Mutating a minibinder against a carboxymuconolactone decarboxylase family protein

The target was a carboxymuconolactone decarboxylase family protein from an unclassified Roseibium.

Target sequence: MTRIPVPEDGELDERTRDFISKLPDLNMVRMLARTGIAPEIYQSVSAIFNDDWFPALDREIMLFRTAHANNSPYEIGFHRAVYTFPEGLVDAILSDRLEQLDPWHRRLCEMCDEMAQKTELSPASVKELVDHYGGYNQATRAIFVMSWFNWLSRFADSTGVPLETAEQLAGVQSPTD

Starting binder sequence: DDEEERRKKYRKKLKKMLKKFKKRLKEVFGFDVDDDLDDDDLLDLVRRIENGFAAFGYVPVEVKNALQIAEELVDLQ

Computed backbone of the complex, before any changes:
Amino acid sequence: MTRIPVPEDGELDERTRDFISKLPDLNMVRMLARTGIAPEIYQSVSAIFNDDWFPALDREIMLFRTAHANNSPYEIGFHRAVYTFPEGLVDAILSDRLEQLDPWHRRLCEMCDEMAQKTELSPASVKELVDHYGGYNQATRAIFVMSWFNWLSRFADSTGVPLETAEQLAGVQSPTD
Amino acid sequence: DDEEERRKKYRKKLKKMLKKFKKRLKEVFGFDVDDDLDDDDLLDLVRRIENGFAAFGYVPVEVKNALQIAEELVDLQ
Repeated sequence: MTRIPVPEDGELDERTRDFISKLPDLNMVRMLARTGIAPEIYQSVSAIFNDDWFPALDREIMLFRTAHANNSPYEIGFHRAVYTFPEGLVDAILSDRLEQLDPWHRRLCEMCDEMAQKTELSPASVKELVDHYGGYNQATRAIFVMSWFNWLSRFADSTGVPLETAEQLAGVQSPTD
Repeated sequence: DDEEERRKKYRKKLKKMLKKFKKRLKEVFGFDVDDDLDDDDLLDLVRRIENGFAAFGYVPVEVKNALQIAEELVDLQ
């Protein structure tokens, strides 16, 4: 059951309509548009994903594991529909059998679970991020990314974003491939 | 040289693709496309665009197409 309808163009101001016209026509994009700050969200959040110290695989693991930890129907459905999966990796991330992952990726999954369940990371987990990524700024950005993926799950499922159709998804691909 | 002509063709194609997105790229991610970028800088720019979309769990097909062209351009060096 849809909780908040995906908006029609007439419900959006001109700035917002112009902005989303530059993006794929996805239900999630249109729901973000209801906030009135979609341009600011895109510019601010995207900036964190462009740091050399932050491996793309680590971020992908955080994305998938956070969707799993939140049991988010939208996020799980969207990412399974869009991602070209490396053999075995996604299945390990989406299971309770994390021993198949290398040790750091396993810790990232445990931290994603911790944040989803307790709304915070333990001091030990924060120290591990500082030590692994090399500083307080890097650890803070990693925590932002974990928090952002929780935000996406909570926003999508609370508003009731419907899963995109196959026609909508034809214009997008996985970030990893 | 055939390889040099192929590099020029790919560079021209990539720059044309990025110019079509110029206003969009600035408005979505705050990037300007510079005409003076070398092949590695062009690849880096497209990767930055891809990473920006990755924050939202997807990448538009045209960005993936531009990435493929940029990677081929660098490989022809």

All structures and binding outcomes here were computed, and none was measured.

After F29->I, R47->M, R48->K and F56->L, the binder was predicted to hold the target far more loosely than the starting design, which remained the template for further mutations. No reliable pose emerged. Binder F56 had reached from helix 2 to target L32, I41, Y42, V45 and W148, a hydrophobic pocket that leucine may fill poorly. The other mutations, beside target S46 and N50, could also have contributed.

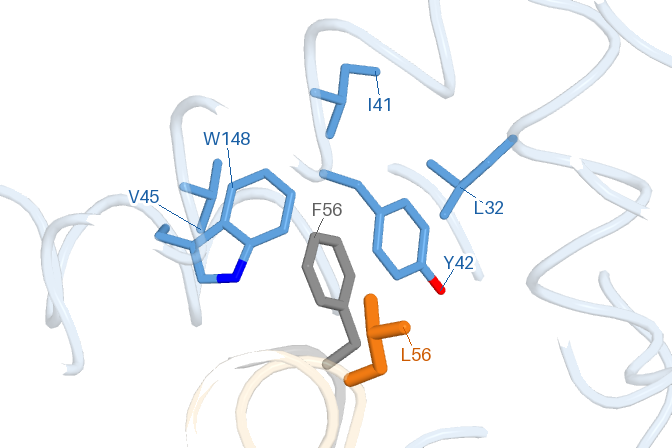
F56->L overlaid on the template's pose, with the old side chain gray, the new one orange and target L32, I41, Y42, V45 and W148 blue. In every panel, a dashed line is a polar contact in that particular model; the text follows the consensus of the predictions, so the two can differ.

Tried F56->I, Y58->L, V59->L and K64->H; binding dropped sharply, per the model, and the binder's placement became uncertain. In the template, loop residue Y58 had touched target P24, L26, F78 and V172 and hydrogen-bonded to target Y42, a bond leucine's side chain cannot make. Binder V59 and K64 had held the target's C-terminal tail. Losing two aromatic rings was a plausible cause.

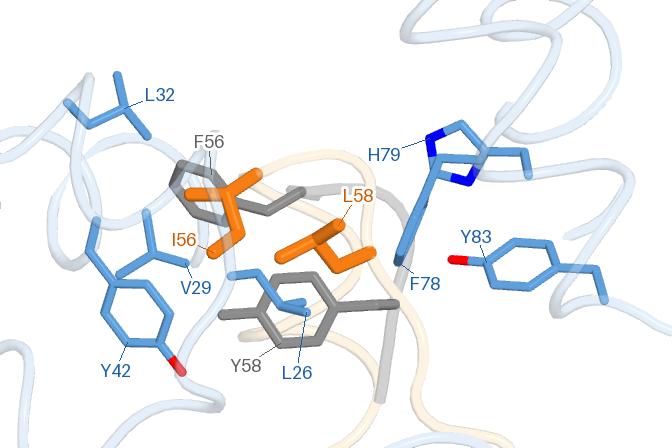
Y58->L and F56->I, shown with target L26, V29, L32, Y42, F78, H79 and Y83.

In this model, V28->I, R48->K and G52->S appeared to leave the binder better at binding the target. On helix 1, I28 kept valine's contacts with target F19 and L23 and also reached K22 and Y42. On helix 2, S52 hydrogen-bonded to target N50, which glycine had only grazed. Binder K48 still lay against that asparagine, though without the earlier backbone hydrogen bond. Binder E27 lost its bond to target Q43, and binder F56 its contact with target L32. The added carbon and hydroxyl may have outweighed these losses. This variant became the template.

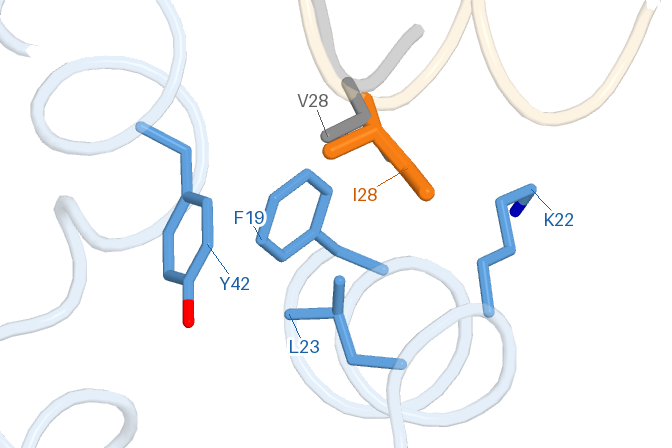
V28->I, shown with target F19, K22, L23 and Y42.

For E50->K, A55->R and V61->T, the computed binding call was much weakened relative to the template. Binder A55 had sat against target F49, its backbone hydrogen-bonded to target W148, so a long, charged arginine probably suited the site poorly. Threonine also added polarity where binder V61, on helix 3, had met target G171, V172 and Q173. There was no dependable pose to check either idea against.

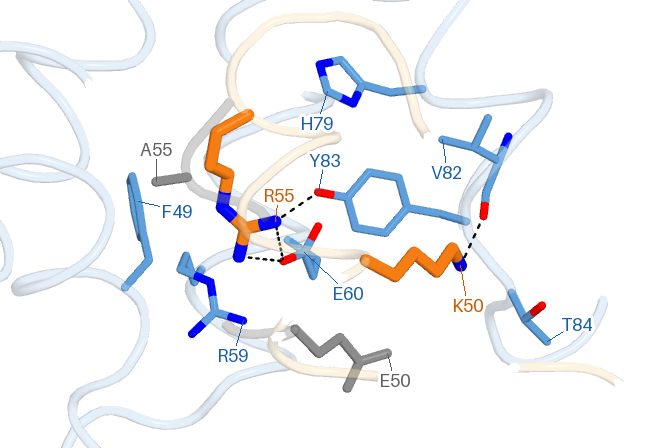
A55->R and E50->K, shown with target F49, R59, E60, H79, V82, Y83 and T84.

Once I28->Y, E50->Q, F56->Y and G57->A were made, the binder was expected to grip far more loosely than the template, and its position was unresolved. Tyrosine enlarged both I28 and F56 and brought hydroxyls to their largely nonpolar sites. Binder G57 had skimmed target L63, F78, H79 and P175, where even a methyl group might crowd the loop or alter its turn.

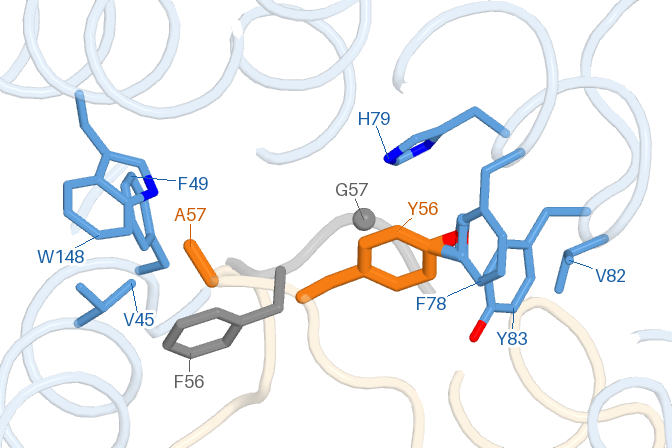
F56->Y and G57->A, shown with target V45, F49, F78, H79, V82, Y83 and W148.

After E27->D, F29->R and A54->K, the predicted hold was much looser than the template's, with no convincing pose. Binder E27 had formed a salt bridge with target K22, which the shorter aspartate might struggle to reach. Binder F29 had rested on target Y42 and S46, and binder A54 on target P175. Both nonpolar side chains gave way to long cations, which are costly to bury.

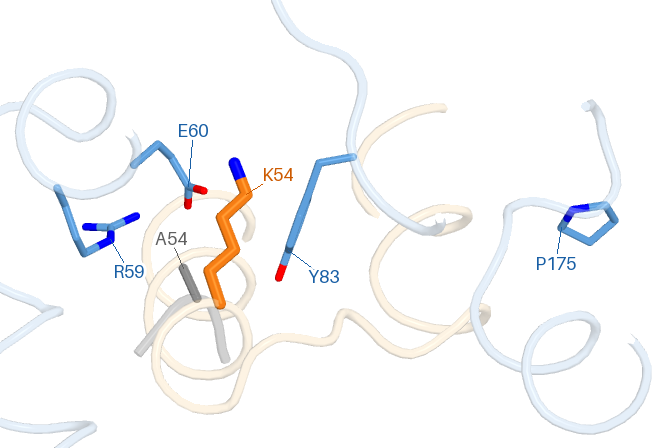
A54->K, shown with target R59, E60, Y83 and P175.

Tried I28->M, A54->I, A55->M and P60->T; modelled binding fell steeply, and the new contacts could not be established. The binder's two alanines had let helix 2 lie close to target P175 and F49, and bulkier side chains may have pushed it away. Binder P60, against target P24, had probably also stiffened the loop in a way threonine could not.

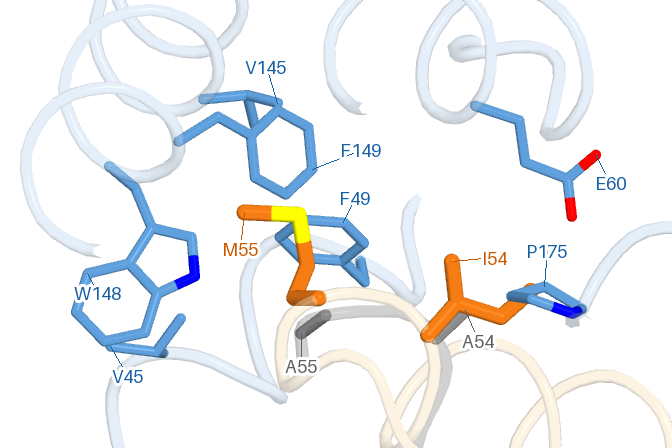
A55->M and A54->I overlaid on the template's pose, with target V45, F49, E60, V145, W148, F149 and P175.

In this model, F56->H, Y58->M and V61->A appeared to leave the binder far worse at binding, without a settled pose. Histidine offered a smaller, more polar ring to the pocket around target V45 and W148. Methionine lacked the hydroxyl for bonding to target Y42, and alanine presented less surface to the target's tail. Any of the three could have mattered.

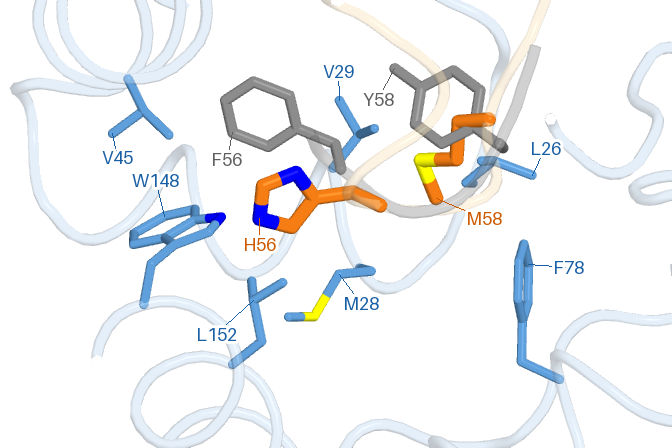
Y58->M and F56->H overlaid on the template's pose, with target L26, M28, V29, V45, F78, W148 and L152.

The mutations S52->V, A55->E and F56->W drew a prediction of greatly weakened binding relative to the template. No trustworthy pose was found. Valine removed the hydroxyl that had suited target N50, glutamate put a charge where alanine had touched target F49, and tryptophan, although aromatic, may have been too large for the phenylalanine's pocket.

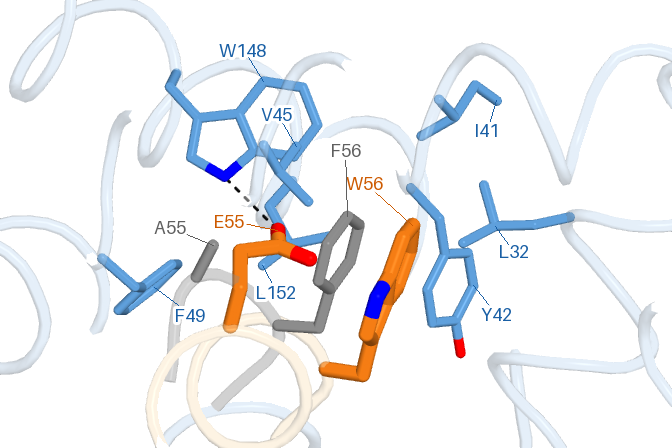
F56->W and A55->E, shown with target L32, I41, Y42, V45, F49, W148 and L152.

Once I28->L, E62->Q and K64->R were made, the expected grip was far looser than the template's, and the binder could not be placed reliably. Leucine moved the side-chain branch at the site facing target F19 and L23. Arginine kept the charge of binder K64, which had touched target Q173 and D177 and bonded to the backbone of target P175. Binder E62 had hardly met the target. The contacts did not explain so large a loss from such mild mutations.

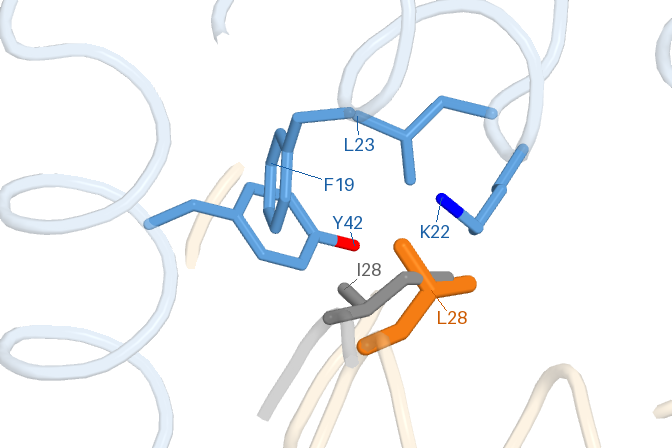
I28->L, shown with target F19, K22, L23 and Y42.

After R24->M, I28->Q, E50->V and F56->M, the binder was predicted to hold on much more loosely than the template, in no well-defined position. Methionine could not replace the hydrogen bond from binder R24 to the backbone of target K22. Glutamine brought an amide to the site against target F19 and L23, while a flexible chain replaced the ring of binder F56. Two hydrophobic anchors may have suffered together.

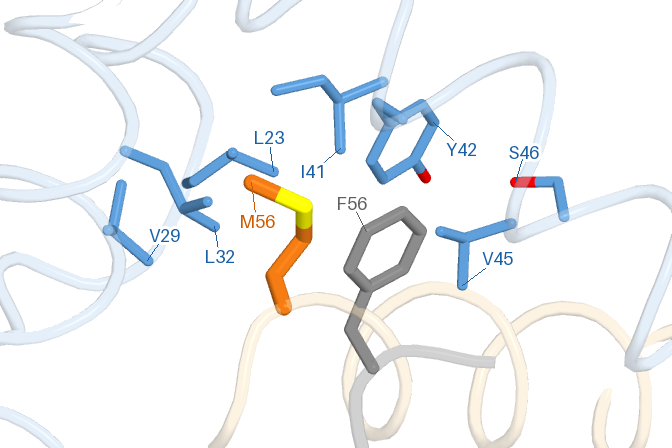
F56->M, shown with target L23, V29, L32, I41, Y42, V45 and S46.

Tried E50->G, A55->I and F56->I; binding dropped heavily, per the model, and the pose shifted. Binder I55 kept its backbone bond to target W148 and spread over target I41, Y42, V45, S46 and F49, taking over much of the phenylalanine's former site. Binder I56 met only target M28, and binder G50 made no lasting contact. Despite a few gains nearby, binder F29 left target Y42 and S46, and binder R24 lost its bond to target K22. The larger residue at binder position 55 may have filled the pocket at the expense of helix 1's seating.

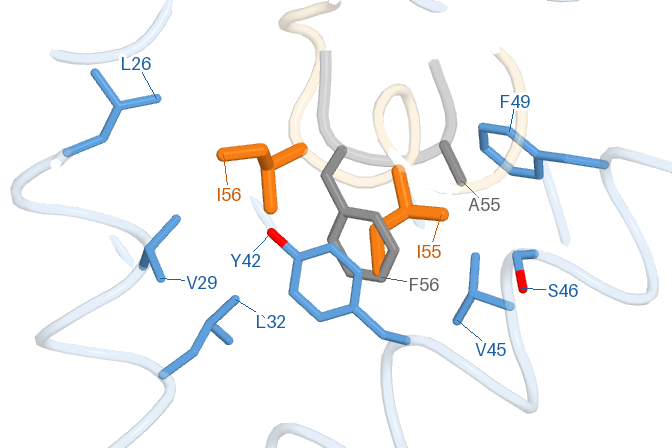
A55->I and F56->I, shown with target L26, V29, L32, Y42, V45, S46 and F49.

In this model, I28->R, F29->M and F56->Y appeared to make the binder much worse at binding, and left its pose in doubt. Arginine introduced a positive charge where isoleucine had touched target K22 and its hydrophobic neighbours. Methionine removed the ring beside target Y42 and S46, and tyrosine again brought a hydroxyl to a mostly nonpolar pocket. Their effects could not be separated.

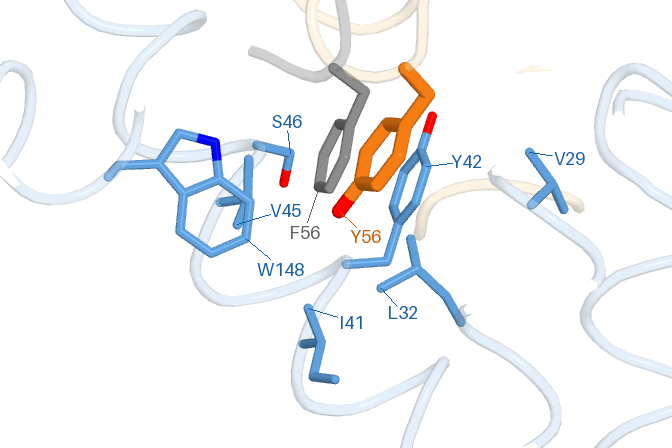
F56->Y, shown with target V29, L32, I41, Y42, V45, S46 and W148.

For I28->F, K48->L, P60->Y and V61->L, the computed call was binding far weaker than the template's, with no credible pose. Binder positions 28, 60 and 61 all grew, where they had already touched target L23, P24 and V172 respectively, so crowding was a possible cause. Leucine at binder position 48 also offered no polar group to target N50.

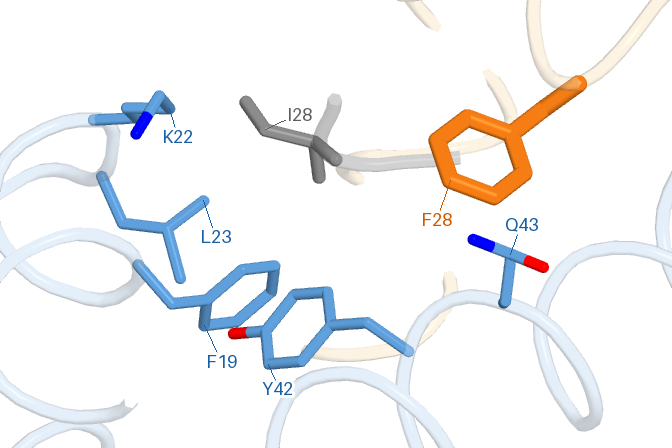
I28->F overlaid on the template's pose, with target F19, K22, L23, Y42 and Q43.

Once Y10->L, E50->V, F53->Y and E71->K were made, the binder was expected to grip more tightly than the template. Binder V50 nestled against target P175, which glutamate had only brushed. On helix 3, K71 formed a salt bridge with target D177 where glutamate had made no stable contact, and binder R47 gained one too. Binder V59 added contact with target Q173, binder K64 traded a bond to the target backbone at P175 for one at T176, and binder R24 lost its bond to target K22. Binder L10 stayed off the interface, and Y53, like the phenylalanine before it, only grazed target L23. Better packing and charge pairing along the tail therefore seemed the likeliest explanation, though no mutation was tested alone. This variant became the template.

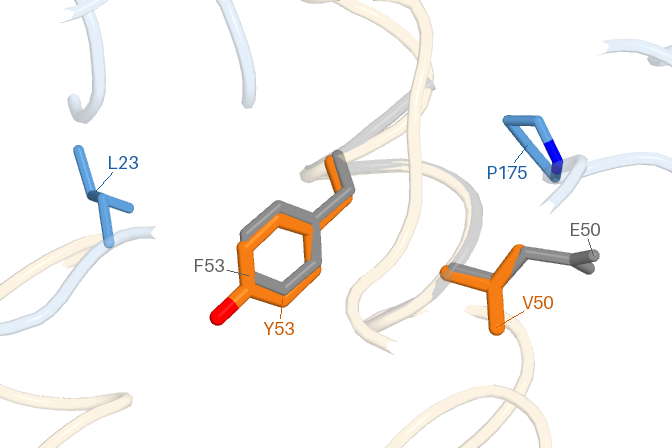
E50->V and F53->Y, shown with target L23 and P175.

After G57->Q, Y58->L and V59->F, the predicted hold was far looser than the new template's, and no clear pose remained. Binder G57 had lain just within reach of target F78, H79, V82 and Y83, perhaps leaving little room for glutamine. Leucine removed the ring and hydroxyl of binder Y58, and phenylalanine may have disturbed the backbone pairing of binder V59 with target Q173.

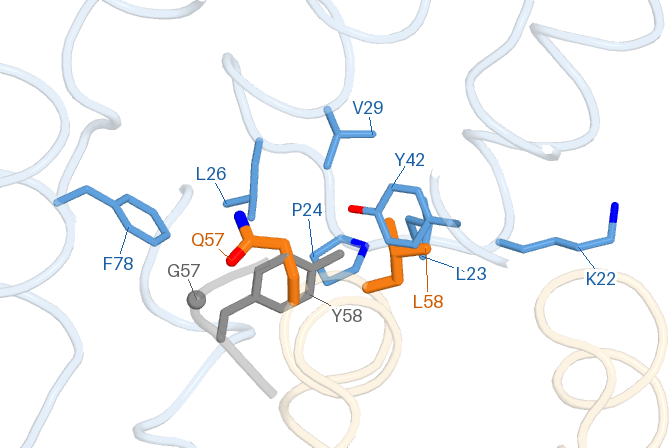
Y58->L and G57->Q overlaid on the template's pose, with target K22, L23, P24, L26, V29, Y42 and F78.

Tried F21->I, V33->I and D44->K; binding held about steady, per the model. These binder positions, in helix 1, the following loop and helix 2, made no persistent target contact before or after. Binder K48 and S52 lost hydrogen bonds to target N50 while binder N51 settled against it, with little apparent net effect. The template was kept.

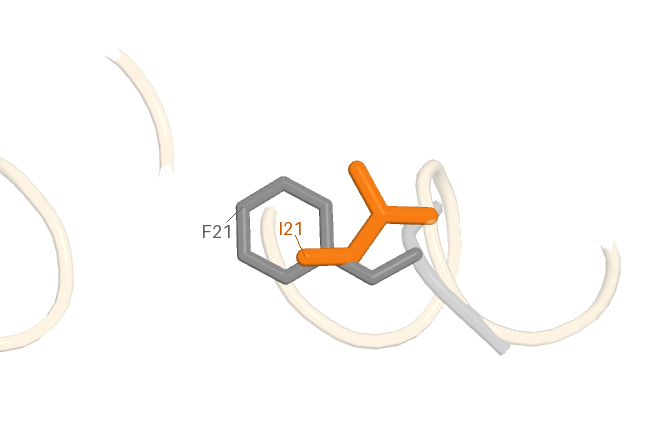
F21->I, with no target residue close enough to be drawn.

The best design carried Y10->L, V28->I, R48->K, E50->V, G52->S, F53->Y and E71->K. It was predicted to bind far better than the start, with a confidently modelled interface.

Final binder sequence: DDEEERRKKLRKKLKKMLKKFKKRLKEIFGFDVDDDLDDDDLLDLVRKIVNSYAAFGYVPVEVKNALQIAKELVDLQ

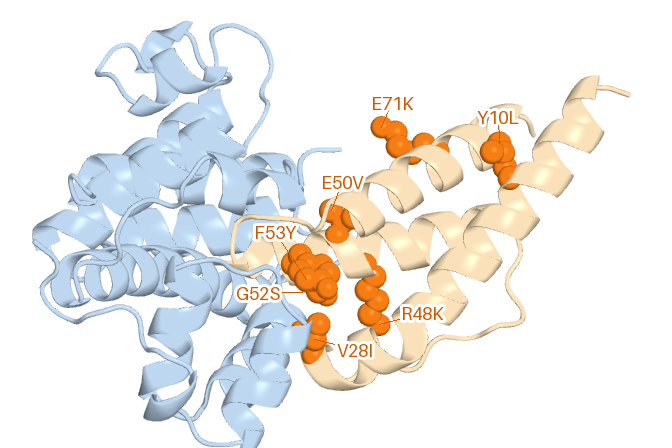
The whole final complex, with the target pale blue, the binder pale orange and side chains that differ from the start as orange spheres.

The predictions favored a binder centred on two aromatics: F56 in the pocket of target I41, Y42, V45 and W148, and Y58 against target P24, L26, F78 and V172, with a hydrogen bond to Y42. Around them, the better binders kept A54, A55 and G57 small, P60 against target P24, and V59 and V61 paired with the backbone of the target's tail. On helix 1, they had I28 against target F19 and L23, F29 on target Y42 and S46, and acidic E27 opposite target K22. At the edges, predicted gains came with binder S52 near target N50, nonpolar V50 on target P175, and basic R47 and K71 beside target D177.

The predictions disfavored variants that replaced either central aromatic, added bulk or charge at binder positions 54, 55 or 57, or exchanged the beta-branched residue at binder position 28 for a longer, aromatic or differently branched one. Because mutations always came in groups, each single-position preference remained an inference.